User: The target is a Roadblock/LAMTOR2 domain-containing protein from a Xanthomonadales bacterium: MSEKDLLVELKRVLNDYLGNVSSTESVFIATLDGHLLLDRSRFEHPLGQVSPMAGSVLGISETLASQLLKQTLQDNIVIMDKNILGLFKVQDKEDSLFFGVICDRLVNLGKMITFAKITTKEINKVLDEQNLM

The starting design is a 68-residue minibinder: SSEAEKEKAKYYILRVIISFVRKAGNDPKKKKKVREELREPLKEAIKLAEKNGLYDFASLLKSLLYGN

Modelled complex:
């Protein structure tokens, strides 16, 4: 069974995103409550403060989708003057982790989202292969 | 070495955290059940986090074990 280091494998997955989307400034994995677990960056951002706030944004967006619009939240995209922040649920149901991305504002949005979806699938694959408790 | 110990500790800590959140999600009923199931791993992970100066992880683990 996989005795591969979970930390090493998750770092690889994050590095793969950085390699595929060259305008990416930071990527991270956090709990839904916004606790930062792992991150990689080309450009320093205050991810310790970003992650909890991103968790709140994701939670409010999910409430809007599920409670008011009776839909399942897919992606959360926050467009700012210099950056785009993407928040992508690792699991569609029983949300536990999210993948966060900060890209340059001029990023190709389709590419950002497409590779984010690939990344969440790879995260799940890594977790499914680990000997979790 | 302390760096080798720190990496080994991070590996175990992440396994415990991720195990908890995948099983419990955001459901208070499931959190209570998983908290009991993972009580000893959570306690061990807290000790490892504190021993290795990983205080952000220790804080997270404590919130999982004792609730928010």
């Amino acid at each position: 069974m996989s005795e591969k280091d979970l930390l090493v494998e998750l770092k690889r997955v994050l590095n793969d995103y950085l390699g595929n989307v060259s305008s990416t400034e930071s990527v991270f994995i956090a709990t839904l409550d916004g606790h930062l677990l792992l991150d990689r960056s080309r450009f320093e951002h205050p991810l310790g403060q970003v992650s909890p706030m991103a968790g709140s944004v994701l939670g409010i967006s999910e409430t809007l989708a599920s409670q008011l619009l009776k839909q399942t939240l897919q992606d959360n995209i926050v467009i700012m003057d210099k950056n785009i922040l993407g928040l992508f649920k690792v699991q569609d149901k029983e949300d536990s982790l999210f993948f966060g991305v900060i890209c340059d504002r001029l990023v190709n949005l389709g590419k950002m989202i497409t590779f984010a979806k690939i990344t969440t699938k790879e995260i799940n694959k890594v977790l499914d292969e680990q000997n979790l408790m | 070495s302390s760096e080798a110990e720190k990496e080994k500790a991070k590996y175990y800590i992440l396994r415990v955290i991720i195990s908890f959140v995948r099983k419990a999600g955001n459901d208070p009923k499931k959190k209570k059940k998983v908290r009991e199931e993972l009580r000893e791993p959570l306690k061990e992970a807290i000790k490892l986090a504190e021993k290795n100066g990983l205080y952000d992880f220790a804080s997270l683990l404590k919130s999982l074990l004792y609730g928010n």

Where do they meet?

Model: The binder's first helix lies along a hydrophobic surface formed by target L6, L7, L37, L97, L127, L132 and the terminal M133, with acidic D128 alongside. Its second helix reaches target E94 and M133, and its third meets target H35 and L37. The structures and binding effects described here may be plausible, but all are computed rather than measured. Each variant is compared with the parent, meaning the best design so far.

User: Is this binder improved by K10R/R22K?

Model: It appears not; predicted binding worsens. Both mutations lie in the first helix. K10 rests against target L7, whereas R10 finds no steady partner. K22 keeps the salt bridge to target D128 and the contact with L127, and adds L132. Preserving charge at these two positions is evidently not enough.

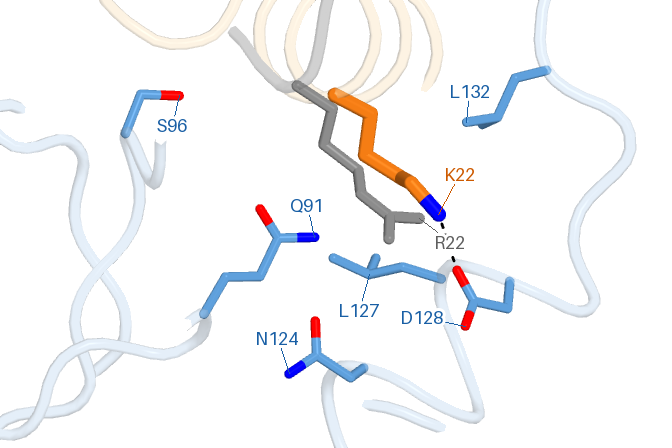
R22K is shown near target L127, D128 and L132, with the old side chain gray, the new one orange and target residues blue. Dashes in these pictures mark polar contacts in a single prediction; the text counts only contacts that most of the models share.

User: How does the V21L/E40K variant bind compared with the parent?

Model: It is predicted to bind about as well, so the parent stays. In the first helix, V21 sits against target S96 and L97, while the larger leucine only grazes them and T31. Position 40, in the second helix, has no lasting target contact with either charge.

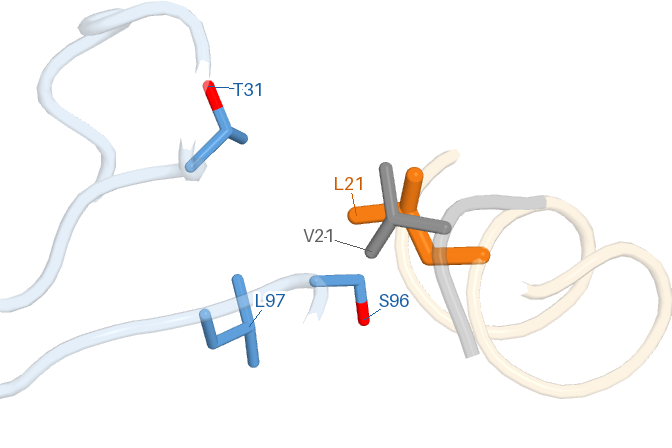
V21L is shown with target T31, S96 and L97.

User: Is R22E/L60V beneficial, detrimental or neutral?

Model: Detrimental, by prediction. E22 gives up target L127 and the D128 salt bridge for a hydrogen bond to Q91. Placing a negative charge near an aspartate plausibly hurts. In the third helix, V60 still touches target H35, though it could share the blame.

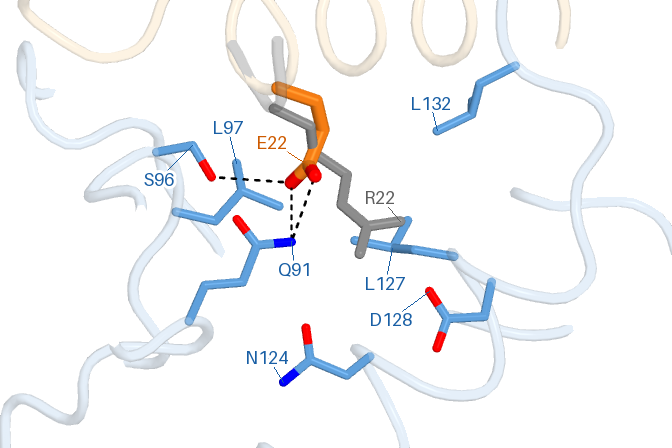
R22E is shown with target Q91, L127 and D128.

User: Does I18R/S19G improve the binder?

Model: It appears not; predicted binding is far worse. The variant cannot be placed reliably on the target, so only the old contacts offer clues. I18 nestles against target L97 and L127, and S19 touches target M133 and hydrogen-bonds to its backbone. Arginine would bring a charge among leucines, while glycine removes the hydroxyl and may loosen the first helix.

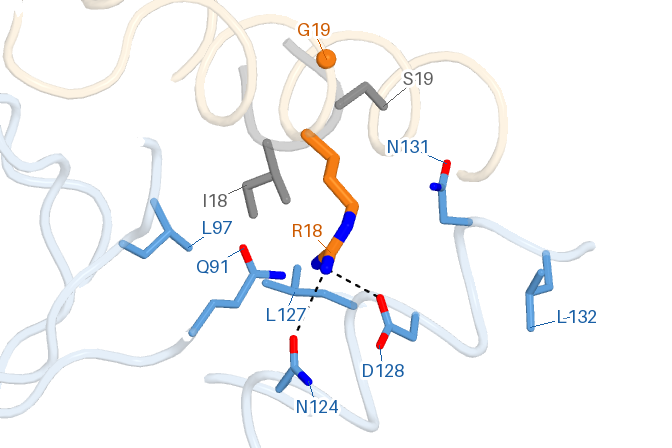
I18R/S19G is shown with target L97, L127 and L132.

User: Describe how R22K/K31L binds relative to the parent.

Model: It is expected to bind more weakly. K22 again retains target D128 and L127 and adds L132, while the second helix loses the faint contact between K31 and target D33. Both variants containing R22K fall behind, hinting that lysine is an imperfect substitute, although neither isolates it.

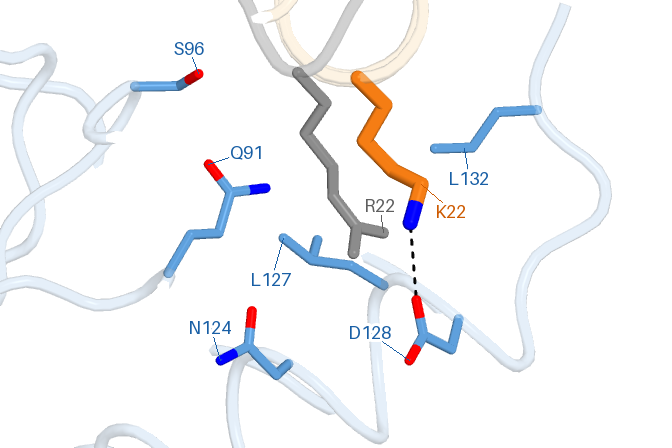
R22K is shown beside target L127, D128 and L132.

User: Choose one label for R22F/L38Q: beneficial, detrimental or neutral.

Model: Detrimental, as modelled. F22 lies against target Q91, L97, L127 and M133 but cannot form the D128 salt bridge. In the second helix, Q38 loses leucine's light touch on target M133, and binder Y12 and V16 lose that partner too. The ring's extra packing apparently fails to cover these losses.

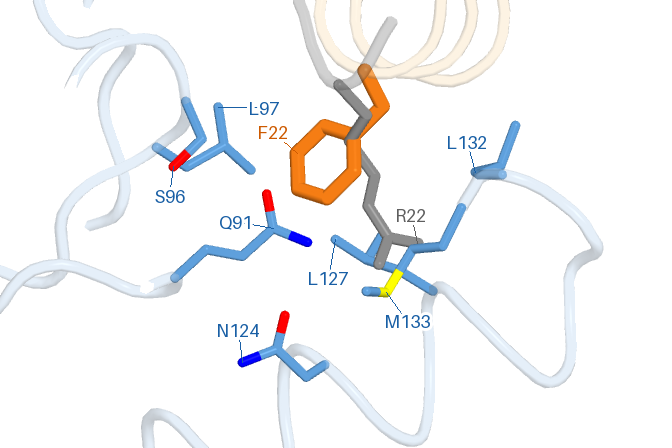
R22F is shown with target Q91, L97, L127 and M133.

User: Is the binder improved by Y11F/G25Y?

Model: It appears not; predicted binding hardly changes. In the first helix, F11 meets target D5 and L6 just as tyrosine does. Loop residue G25 only skims target E94, D95 and S96, whereas Y25 contacts target T31, L32, D33 and S96 and hydrogen-bonds to D33. Binder V21 meanwhile loses target L97. Added contacts need not mean a better design.

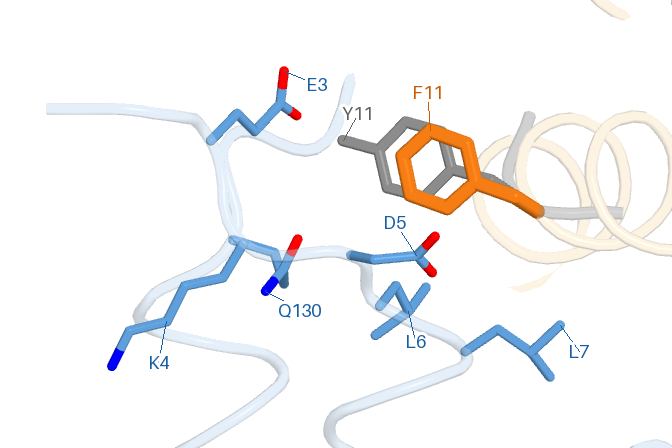
Y11F is shown with target D5, L6 and L7.

User: How does R15N/R22E compare with the parent?

Model: It is predicted to bind far more weakly, with no dependable bound arrangement. In the parent's first helix, R15 leans on target L6 and L132 and hydrogen-bonds to the N131 backbone, while R22 pairs with target D128. Replacing both arginines probably sacrifices reach as well as attraction to an acidic patch.

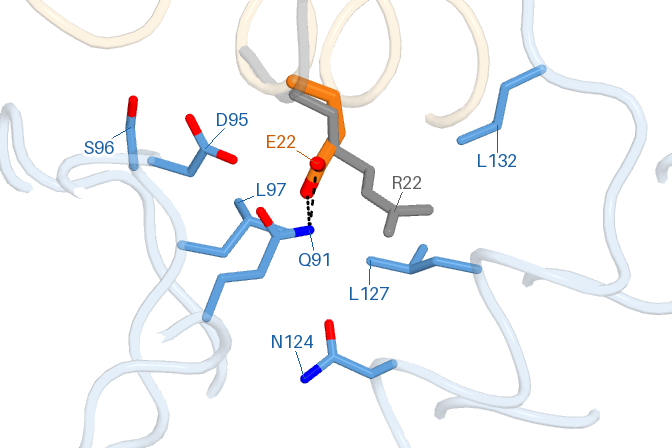
R22E is shown with target Q91, D95 and L127.

User: Would you call I18L beneficial, detrimental or neutral?

Model: Neutral in the predictions, so I18 stays. Leucine preserves the contacts with target L97 and L127 and also reaches L6, while binder R15 loses target L132. This hydrophobic spot seems to accept either shape.

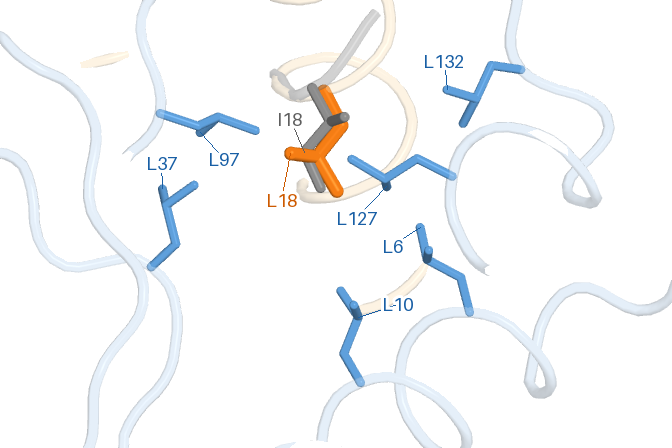
I18L is shown with target L6, L97 and L127.

User: Does E7D improve the binder?

Model: It appears so, with a large predicted gain, and this variant becomes the parent. E7, early in the first helix, brushes target L7 and K11; the shorter aspartate brushes only L7. Elsewhere, binder R22 gains a salt bridge to target D92, binder R15 trades target L132 for M133, and binder V21 loses target L97. The new bridge may help, but the contacts at position 7 do not explain so large an effect.

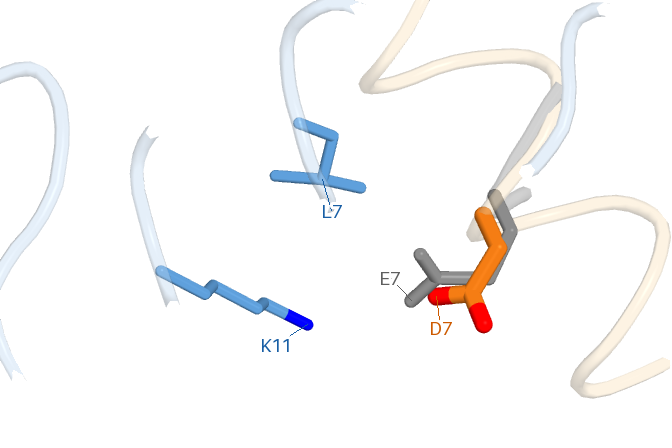
E7D is shown with target L7 and K11.

User: Describe how L14E/L60F binds compared with this parent.

Model: Its computed binding is far weaker, and its position on the target is uncertain. L14, in the first helix, normally meets target L37, and binder L60 meets target H35. Burying glutamate against leucine is a likely cost, though the phenylalanine's effect cannot be separated from it.

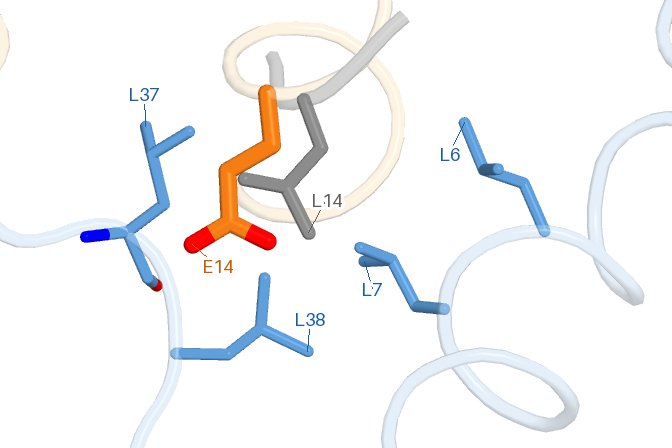
L14E is shown with target L6, L7 and L37.

User: Which label fits R15K/L60Y: beneficial, detrimental or neutral?

Model: Beneficial, by prediction, and both mutations join E7D in the parent. K15 keeps the hydrogen bond to the target N131 backbone and touches L132 in place of L6 and M133. Y60 retains target H35 and extends to T31 and D33, packing against and hydrogen-bonding to both. A ring tipped with a hydroxyl seems well suited to this polar edge, but the credit belongs to the pair.

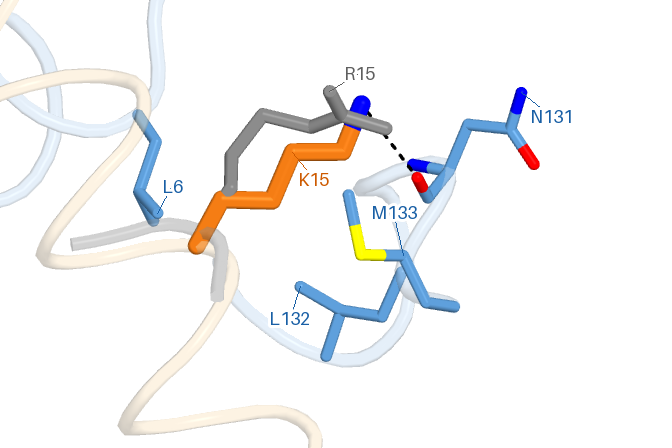
R15K is shown with target L6, N131, L132 and M133.

User: Is the binder improved by Y11T/F57D?

Model: It appears so; predicted binding tightens, and both mutations are carried forward. T11 keeps target D5 but lets go of L6. In the third helix, D57 replaces phenylalanine's packing against target H35 and L37 with a hydrogen bond to H35. Binder K10 and L14 now reach target L7, and K10 hydrogen-bonds to the target L37 backbone, although binder K15 loses its bond to target N131. The smaller side chains may let their neighbors settle closer.

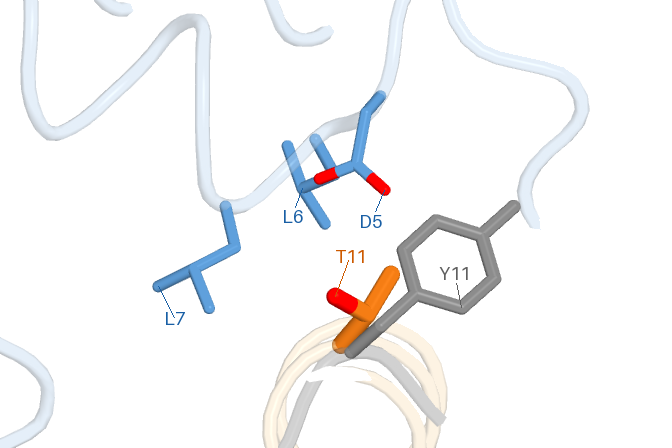
Y11T is shown with target D5, L6 and L7.

User: How does K15E/V16Y bind relative to that parent?

Model: It is modelled as binding more weakly. Position 15 touches target L6 with either side chain, but its helix neighbor Y16 loses valine's contact with target M133. Binder Y12 and S19 also lose M133, including the serine's hydrogen bond. Releasing the target's tail may outweigh the packing that binder I18 gains, and the charge reversal could contribute.

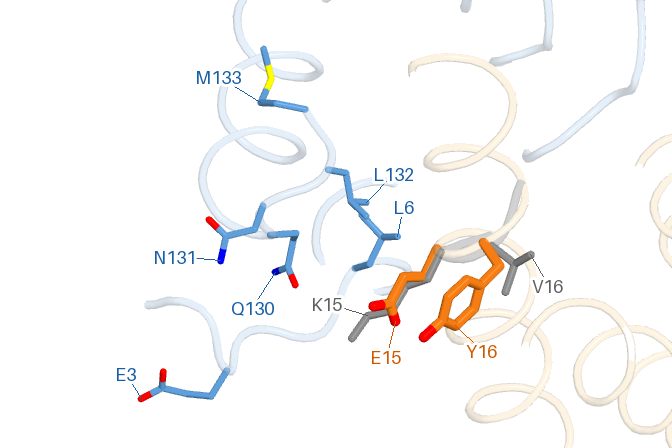
K15E/V16Y is shown with target L6, L132 and M133.

User: Is R22Y/D57Y beneficial, detrimental or neutral?

Model: Strongly detrimental, as computed. Y22 contacts target Q91, S96, L97 and L127 and hydrogen-bonds to N124, but the salt bridges to D92 and D128 disappear. Y57 leaves target H35 to bond with the L37 backbone, which binder K10 no longer holds. Again, a ring at position 22 seems a poor trade for charge pairing, though either mutation may matter.

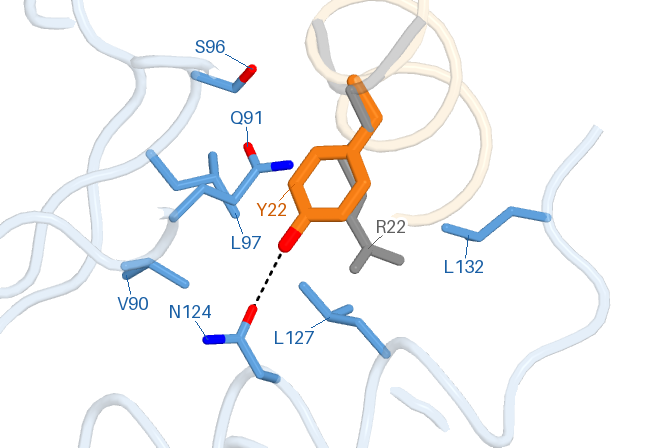
R22Y is shown with target Q91, S96, L97, N124 and L127.

User: Does K30R improve the binder?

Model: It appears not; expected binding is about the same, and K30 stays. Either side chain forms a salt bridge from the second helix to target E94, suggesting that both ways of supplying the positive charge serve here.

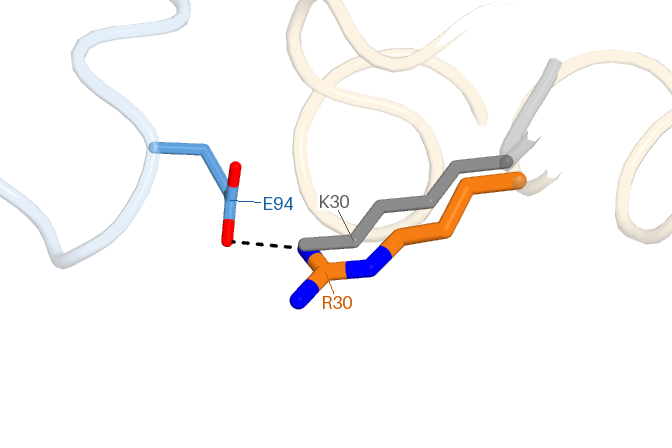
K30R is shown with target E94.

User: Describe how L14A/K30T binds compared with the parent.

Model: It is predicted to bind more weakly. A14 still touches target L7 but no longer reaches L37, and T30 loses the salt bridge to target E94. Binder D7 and K10 also slip off target L7, and K10 loses its backbone hydrogen bond. Both reduced packing and lost charge pairing could be responsible.

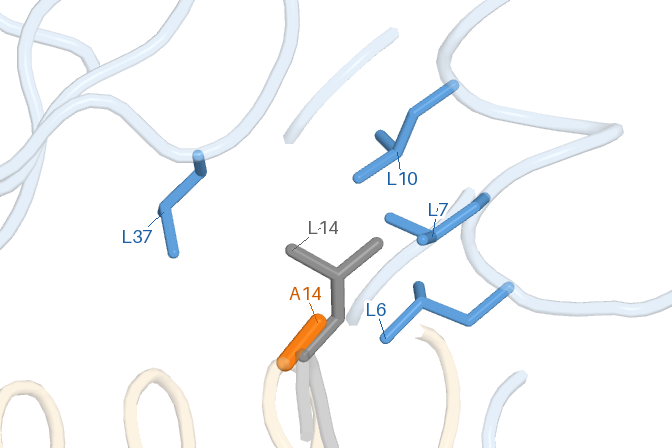
L14A is shown with target L6, L7, L10 and L37.

User: Choose one label for Y12F: beneficial, detrimental or neutral.

Model: Neutral, by prediction, so the parent stands. Both rings rest against target M133 from the first helix, which suggests that the hydroxyl adds little.

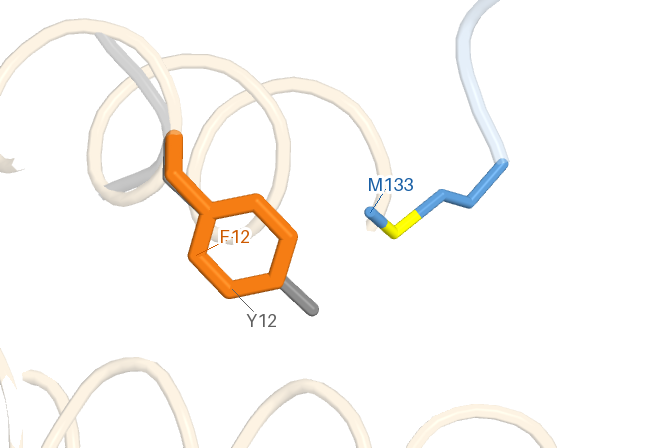
Y12F is shown with target M133.

User: Which design is best overall?

Model: The E7D/Y11T/R15K/F57D/L60Y variant, which has a confidently modelled interface and is predicted to bind far better than the starting design: SSEAEKDKAKTYILKVIISFVRKAGNDPKKKKKVREELREPLKEAIKLAEKNGLYDDASYLKSLLYGN

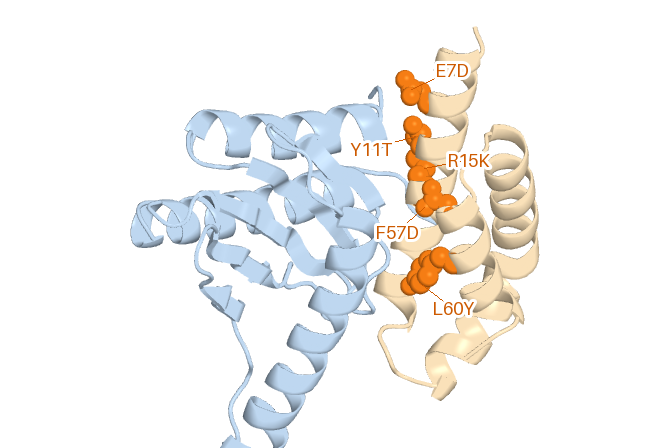
The final complex is shown with the target pale blue, the binder pale orange and the side chains that differ from the start as orange spheres.

User: What does this target want from a binder?

Model: The predictions favor a hydrophobic face on the first helix, with binder L14, I17 and I18 covering target L7, L37 and L127; leucine also serves at 18. Target M133 is held by an aromatic ring at binder position 12, along with V16 and P41, while binder S19 and K23 hydrogen-bond to its backbone.

Around that core, they favor arginine at binder position 22 for target D92 and D128, and lysine or arginine at 30 for target E94. Aspartate at 7 is the only gain traced to a single mutation. Binder Y60 and D57 supply hydrogen bonds to the target's T31, D33 and H35 edge, and are favored together with binder K15 and T11, respectively.

The predictions argue against charges at binder positions 14 and 18, alanine at 14, a bulky ring at 16, glycine at 19, and losing the positive charge at 30. Every variant that replaces R22 also fares worse. Since all these warnings come from paired mutations, each remains an inference.